# Reshaping a Nanobody Paratope on an Archaemetzincin Helix

The target was archaemetzincin from an unclassified Candidatus Bathyarchaeota, a member of a family of zinc-dependent metalloproteases; the sequence may be one domain of it. The binder was a nanobody. Both chains are numbered sequentially from their first residue, so binder numbers do not follow an antibody numbering scheme.

Target sequence: MIVSVVPVGKVEESILKCVGEALSSAFPRTSYTILGEEVPIPRRAYNPFRRQYRAGLILTRILEVAEALGVDRALGVLDVDIYAPRMNFIFGEAQCPGRAALISLYRLRPEFYGFPRDMRLLKERAVKEAIHEIGHTLGLGHCSNPKCVMAFSLHIGMTDRKHPKFCEACRLEVEKRIREVP

Starting binder sequence: QVQLQESGGGLVQAGGSLRLSCAASGRTSSIKAVGWFRQAPGKEREFVATISWSSDFAYYTDSVKGRFTISRDNAKNTVYLQMNSLKPDDTAVYYCAARRSTRGLPTDPEKYDYWGQGTQVTVSS

This is the structural model for those sequences.
């Protein structure tokens, strides 16, 4: 499986690399590339009343990137605040199953919660959300084990408690689904 | 069937500009992307740029980034390659190609189903 890590807007290169390396480690027979050019955030995704971007519209763009590059998956990495319908915010979104996923660093940053900048913690959080969303692209749902990377994160504390690893059941499902990738 | 017709090639001095056109006709609804390739004498055909047929996403080989721009006019079923700051090393026959699949690298000529006849670009020093 080939995953393209796609900067959507401006994103620190070290985070893109960290996420890509973690994806190749977490998923069997998986390699990554980093798109060398940033993809602009679609202007029509912005909601000025919420001061947030609609994730589904950005996800459509990421699918177009995956198709154009001919890769199995594209993971968009953003640094703007995103939402989905009936949600105040989300950390990421994915097709389940599909070829496109995204994560947003905006609410993963310690600064958002009033803490000093901490790049190590940001990278740890980003890795967990990236693995989670790519897991969805393989057709995995949410896991009831709160330590599994596929556990749903309602808030940052849930992300911080879960591991950047699948539980045994989810790991076996990933191995099965990876064999089905063309 | 899809037919592709290139135009706009010619002789230009180094540092000059040319605009290539690739007009598509026939069953153009089957096209997913258009690519430009080039072939210099004694060399293999190499990838230059690609653009999605339904979006404005474009991808370039490193040697042309910042100098070449691929674009699309849906009303005319035409793809353009604007070539600026041309160098003698850009001398080649330029081919447009169309693909029906979104699987496999856009740099692989074997992923393209339809090919134009080619247009000569010659850059003098």
């Amino acid at each position: 499986m080939i995953v393209s890590v796609v900067p959507v807007g401006k994103v620190e290169e070290s985070i893109l690399k960290c996420v890509g390396e973690a994806l190749s480690s977490a998923f069997p027979r998986t390699s990554y590339t980093i798109l060398g050019e940033e993809v602009p955030i679609p202007r029509r995704a912005y909601n000025p009343f919420r001061r947030q971007y609609r994730a589904g519209l950005i996800l459509t763009r990421i699918l177009e990137v995956a198709e154009a590059l001919g890769v199995d998956r594209a993971l968009g990495v953003l640094d703007v605040d995103i939402y989905a319908p009936r949600m105040n915010f989300i950390f990421g979104e994915a097709q389940c199953p599909g070829r496109a996923a995204l994560i947003s660093l905006y609410r993963l940053r310690p600064e958002f919660y009033g803490f000093p900048r901490d790049m190590r913690l940001l990278k740890e959080r980003a890795v967990k959300e990236a693995i989670h969303e790519i897991g969805h692209t393989l057709g995995l749902g949410h896991c009831s084990n709160p330590k599994c990377v596929m556990a749903f994160s309602l808030h940052i504390g849930m992300t911080d408690r879960k591991h950047p690893k699948f539980c045994e059941a989810c790991r076996l499902e990933v191995e099965k689904r990876i064999r089905e990738v063309p | 069937q899809v037919q592709l017709q290139e135009s706009g090639g010619g002789l230009v001095q180094a540092g000059g500009s040319l605009r290539l056109s690739c007009a598509a006709s026939g069953r153009t609804s089957s096209i997913k992307a258009v690519g430009w390739f080039r072939q210099a004498p004694g060399k293999e055909r190499e990838f230059v740029a690609t653009i999605s047929w339904s979006s404005d996403f474009a991808y370039y080989t490193d040697s042309v980034k910042g100098r070449f721009t691929i674009s699309r006019d849906n009303a005319k079923n035409t793809v353009y390659l604007q070539m600026n700051s041309l160098k003698p090393d850009d001398t080649a026959v330029y081919y447009c190609a169309a693909r029906r699949s979104t699987r496999g690298l856009p740099t692989d000529p074997e992923k393209y189903d339809y090919w134009g006849q080619g247009t000569q670009v010659t850059v003098s020093s």

No laboratory measurement stands behind these notes: the structures were computed, and each effect on binding was called from a structure prediction model's own judgement of the interface.

The site was centred on a target helix carrying R61, E64, V65, E67, A68 and L69, which ran into a loop at G70 and V71. Nearby lay L35, E37, R99 and the strand residues I2 and R73. It was thus a mixed surface, with a small greasy patch bordered by charges of both signs.

In the starting model, CDR2 of the binder covered the helix. Its S55 rested on target E64, D56 formed a salt bridge with target R61, and F57 and Y59 covered nonpolar residues. CDR3 handled the helix end and the loop through T102, R103, G104 and P106. Each mutant below is compared with the parent, meaning the best design so far.

## R103T and P106K

Both mutations fell in CDR3 of the starting design. R103 formed a salt bridge with target D72 while lying against target R99, a like charge. P106 sat on target L69.

If we introduced R103T and P106K, what we would see was much looser predicted binding, so the parent stayed. The model gave no trustworthy placement for either new side chain. Losing the charge that paired with D72 may have contributed, but the two mutations came together and neither can be blamed alone.

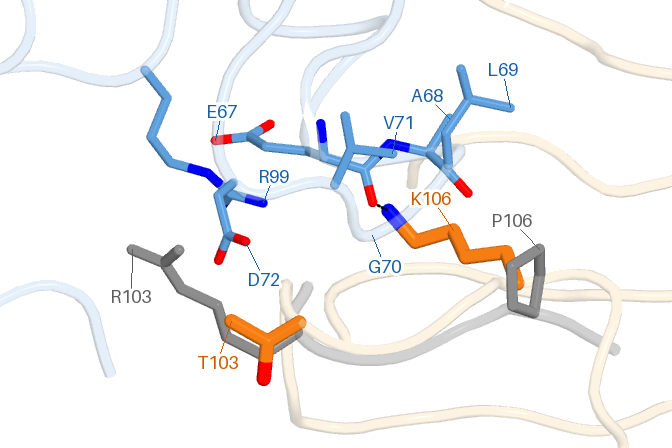
The R103T and P106K mutations near target residues E67, A68, L69, G70, V71, D72 and R99, with the old side chains in gray, the new ones in orange and the target's residues in blue. These views use one predicted model apiece and draw its polar contacts as dashes; some don't hold up in repeat predictions, and the text doesn't count them.

## Y59S

Y59, in CDR2, laid its aromatic ring against target L35 and L69.

For the Y59S variant, the interface with the target was predicted to bind worse, and the parent was kept. The position of S59 was uncertain. A likely reason is that serine, small and polar, could not replace the nonpolar surface of the ring.

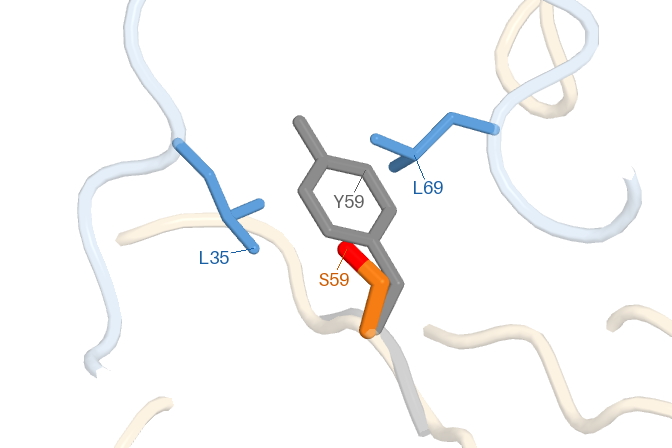
The Y59S mutation beside target residues L35 and L69.

## G104L

G104, in CDR3, had no side chain to offer. Its contribution was a hydrogen bond between its backbone and that of target G70.

Predicted affinity annotation (G104L): a large decline from the parent, which remained in place. L104 could not be placed with confidence. Leucine's bulk probably did not fit where the two backbones met.

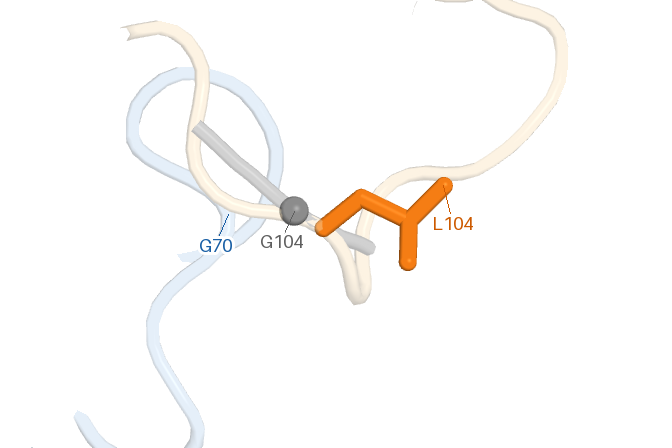
The G104L mutation beside target residue G70.

## A58H and L105V

A58, in CDR2, had no steady contact with the target. L105, in CDR3, only grazed target L69.

Carrying A58H and L105V, the binder was, in relation to the parent, predicted to be severely impaired in binding, and it was dropped. Neither new residue had a reliable position. The parent's contacts were too slight to explain so large an effect, and the pair cannot be separated.

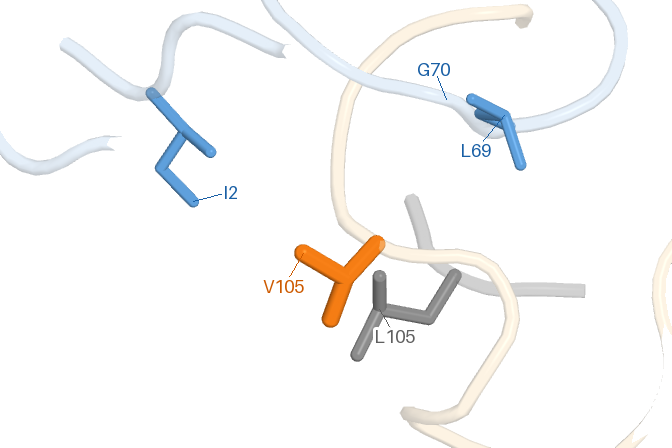
The L105V mutation near target residues I2, L69 and G70.

## S52L and F57L

Both mutations lay in CDR2. S52 had no steady target contact, whereas F57 covered target L35, V65, A68 and L69.

Following S52L and F57L, the target was predicted to be bound better than by the parent, and this mutant became the new parent. L52 now lay against target E64, E67 and A68, and L57 against E64, V65 and A68. S55 gained a hydrogen bond to E64, while Y59 lost L35 and P106 lost L69. The added nonpolar surface of L52 may have helped, though this mutant alone could not say which mutation mattered.

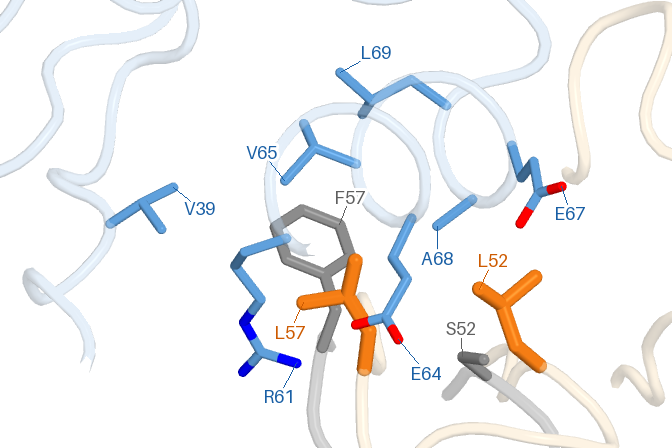
The S52L and F57L mutations near target residues V39, R61, E64, V65, E67, A68 and L69.

## S55Q

In the new parent, S55 both touched target E64 and hydrogen-bonded to it.

If we introduced S55Q, what we would see was much looser predicted binding; the parent stood. Q55 had no dependable pose. Glutamine can also hydrogen-bond, so its greater length is the likelier problem.

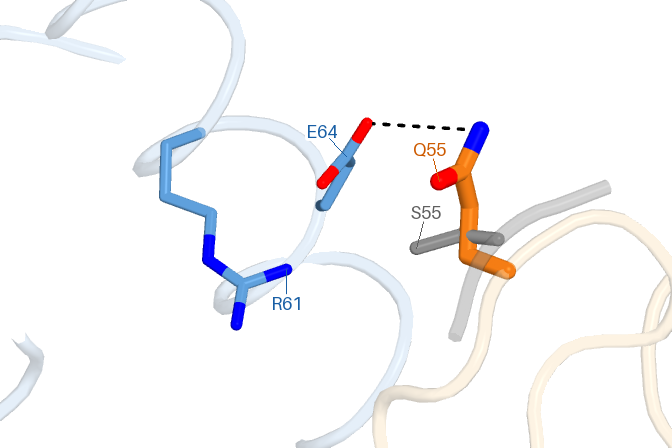
The S55Q mutation near target residues R61 and E64.

## L57F

This mutation restored the original phenylalanine, now with L52 beside it. L57 had been resting on target E64, V65 and A68.

For the L57F variant, the interface with the target was predicted to bind better, and it became the parent. F57 covered target R61, V65 and A68, and P106 regained L69. The larger aromatic surface plausibly suited this patch. The step also clarified the earlier pair: the design now differed from the start only by S52L, so that mutation was predicted to be favorable without F57L.

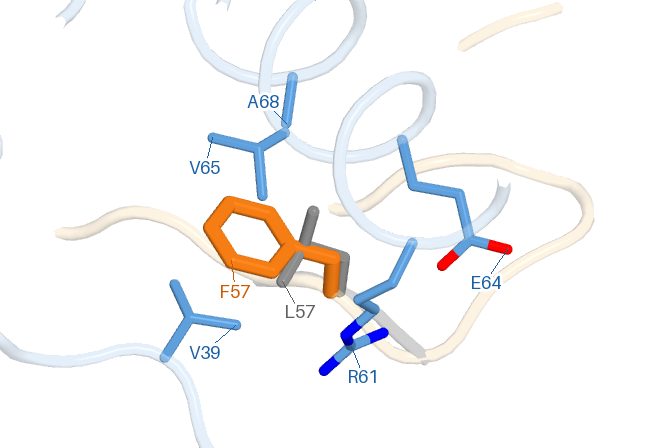
The L57F mutation near target residues V39, R61, E64, V65 and A68.

## D56Y

D56, in CDR2, held a salt bridge with target R61, although it also lay near the like charge of target E64.

Predicted affinity annotation (D56Y): a large decline from the parent, which was retained. Y56 made no steady target contact, and the neighboring S55 lost its hydrogen bond to E64. Tyrosine is uncharged at ordinary pH and could not replace the salt bridge, which is the probable reason.

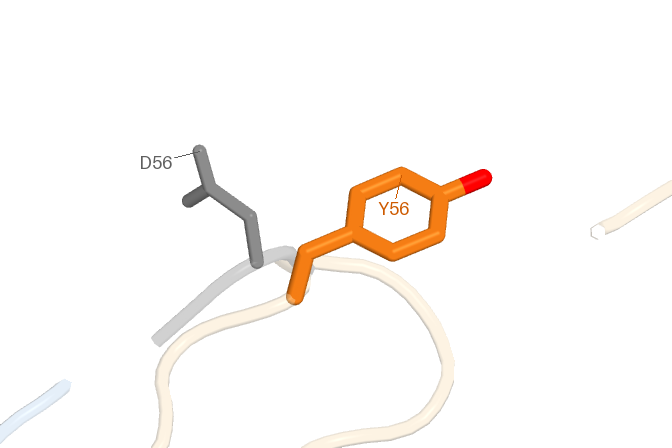
The D56Y mutation, with the old binder laid onto the new pose and no target residue close enough to be drawn.

## R103Y and G104L

In this parent, R103 lay against target R99, with target R73 also close by; both are like charges. G104 still paired its backbone with that of target G70.

Carrying R103Y and G104L, the binder was, in relation to the parent, predicted to be badly impaired in binding, and it was rejected. Neither new side chain was placed reliably. G104L had already been predicted to be very harmful alone, so bulk at 104 may account for much of this result; the share due to R103Y is unknown.

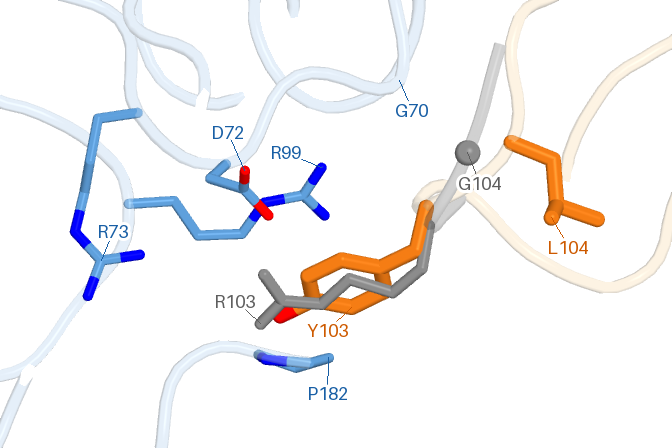
The R103Y and G104L mutations near target residues G70, D72, R73, R99 and P182.

## R99E and R103W

Here the binder's own R99, at the start of CDR3, must not be confused with the target's R99. The binder's R99 had no steady target contact, while its R103 lay against the target's R99.

Following R99E and R103W, the target was predicted to be bound far worse than by the parent, which was kept. The model was unsure of both new residues. The contacts do not explain the result, and the two mutations cannot be told apart.

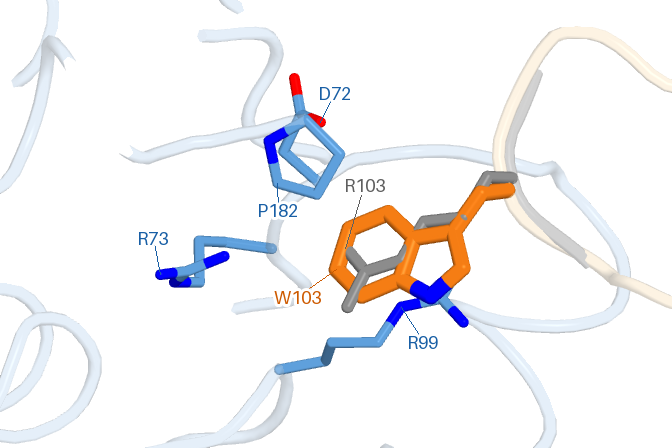
The R103W mutation near target residues D72, R73, R99 and P182.

## S55N

S55 still touched target E64 and hydrogen-bonded to it.

If we introduced S55N, what we would see was much looser predicted binding, so the parent was unchanged. N55 was not confidently positioned. Asparagine is shorter than glutamine but still larger than serine, which suggests that space here was tight.

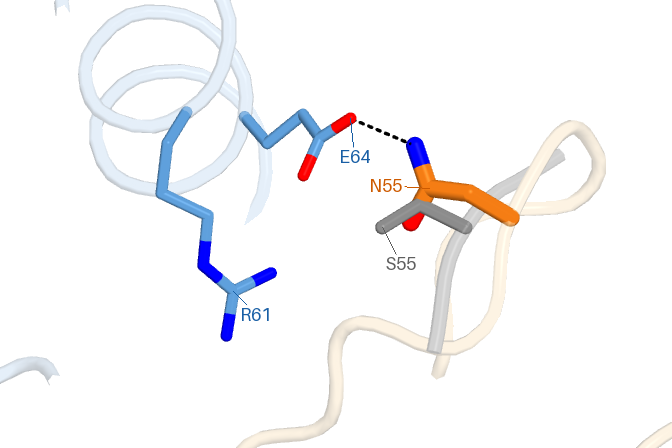
The S55N mutation near target residues R61 and E64.

## R103P

This time R103 was changed alone. It had been lying along target R99, close to R73.

For the R103P variant, the interface with the target was predicted to bind far worse, and the mutant was discarded. No clear pose emerged for P103. Proline removes the long charged side chain and also stiffens the backbone; either could have disturbed this part of CDR3.

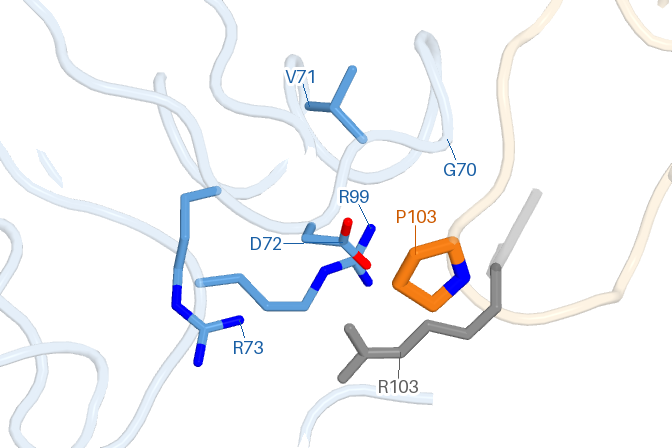
The R103P mutation near target residues G70, V71, D72, R73 and R99.

## L105F and P106A

L105 only brushed target L69 and G70, while P106 covered L69.

Predicted affinity annotation (L105F, P106A): an improvement over the parent, so the pair was carried forward. F105 reached target I2. A106 kept its contact with L69 and added a backbone-to-backbone hydrogen bond with it. Elsewhere, Y59 regained L35, and the binder's R99 side chain hydrogen-bonded to the backbones of target E67 and A68. Unlike proline, alanine has a backbone NH, which may have made the new pairing possible. The credit belongs to the pair.

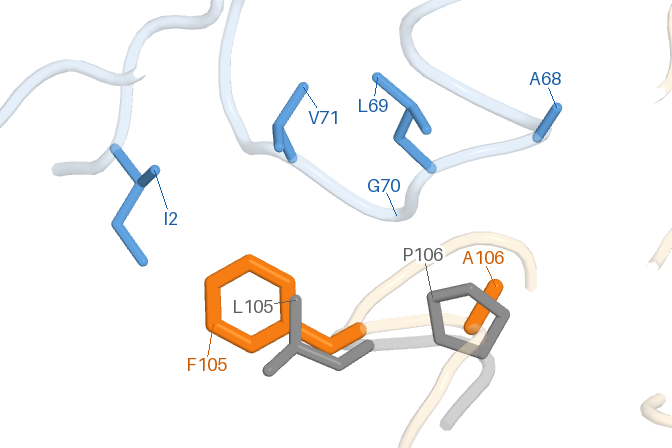
The L105F and P106A mutations near target residues I2, A68, L69, G70 and V71.

## L52M and Y59N

L52 covered target E64, E67 and A68; Y59 covered L35 and L69.

Carrying L52M and Y59N, the binder was, in relation to the parent, predicted to be severely impaired in binding, and the parent remained. M52 lost E64, and N59 lost L35. The S55 hydrogen bond to E64 and a salt bridge between binder K65 and target E37 also vanished. Replacing an aromatic ring with a small polar group probably hurt, as Y59S had suggested, but the share due to L52M is unresolved.

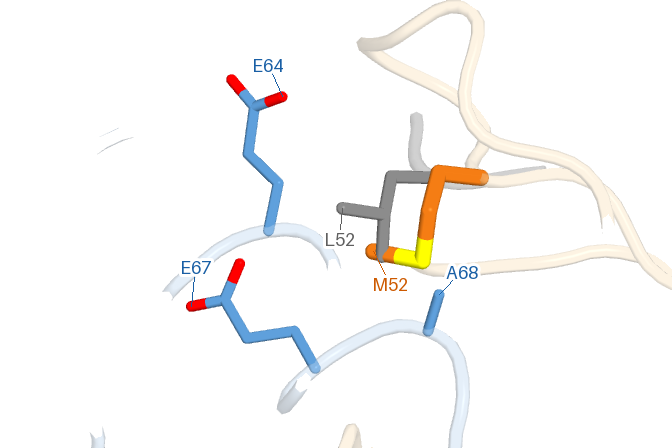
The L52M mutation near target residues E64, E67 and A68.

## S55T

Threonine keeps serine's hydroxyl and adds a methyl group. S55 was still touching and hydrogen-bonding to target E64.

Following S55T, the target was predicted to be bound worse than by the parent, which was kept. T55 still touched E64 but lacked the hydrogen bond, and D56 lost its salt bridge with R61. Even one extra methyl may have been too much here.

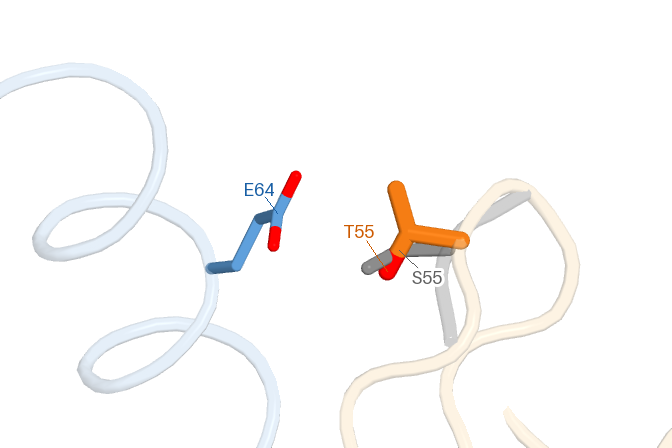
The S55T mutation beside target residue E64.

## T50V

T50, at the start of CDR2, made only marginal contact with target A68.

If we introduced T50V, what we would see was tighter predicted binding, and the mutant became the parent. Yet V50 touched A68 just as lightly, and the binder's R99 lost its hydrogen bonds to the backbones of E67 and A68. The listed contacts therefore do not explain the gain.

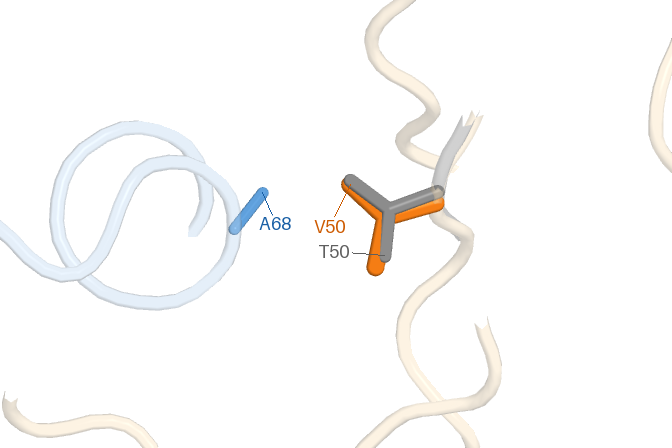
The T50V mutation beside target residue A68.

## The final design

The T50V mutant was the overall best, predicted to bind far better than the starting design. It carried T50V, S52L, L105F and P106A.

Final binder sequence: QVQLQESGGGLVQAGGSLRLSCAASGRTSSIKAVGWFRQAPGKEREFVAVILWSSDFAYYTDSVKGRFTISRDNAKNTVYLQMNSLKPDDTAVYYCAARRSTRGFATDPEKYDYWGQGTQVTVSS

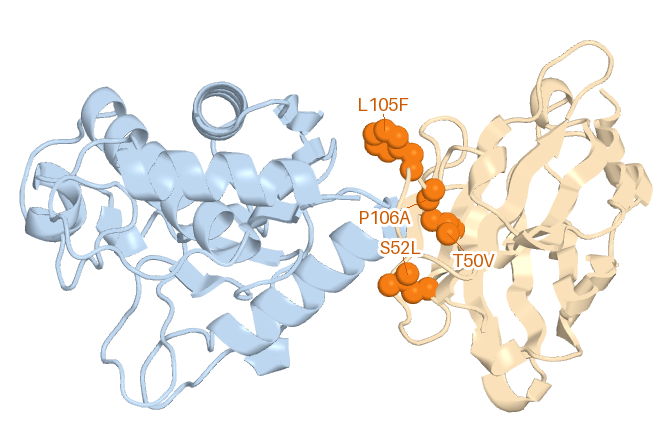
The whole final complex, with the target in pale blue, the binder in pale orange, and the side chains that differ from the start shown as orange spheres.

## What this target wants from a binder

The predictions favor a nonpolar CDR2 surface over the helix. Leucine at 52 lay against E64, E67 and A68, and phenylalanine at 57 was preferred to leucine once L52 was present. Position 59 called for an aromatic ring against L35 and L69; serine was predicted to be worse, and asparagine failed in a pair. Valine at 50 was favored, for reasons the contacts leave open.

Polar positions needed more precision. Serine at 55 suited E64, while glutamine, asparagine and threonine were all predicted to be worse, so larger side chains there are best avoided. Aspartate at 56 is worth keeping: tyrosine was strongly disfavored, although the salt bridge to R61 was not among the final model's confident contacts. K65 offered a charge partner for E37.

In CDR3, T102 hydrogen-bonded to target R99, and glycine at 104 let the backbone meet G70; leucine there should be avoided. The predictions also favor keeping R103, despite its like-charged neighbors. Proline failed there alone, while threonine, tyrosine and tryptophan failed only in pairs, so their separate effects remain uncertain. Phenylalanine at 105, near I2 and V71, and alanine at 106, against L69, worked as a pair and are best treated as one.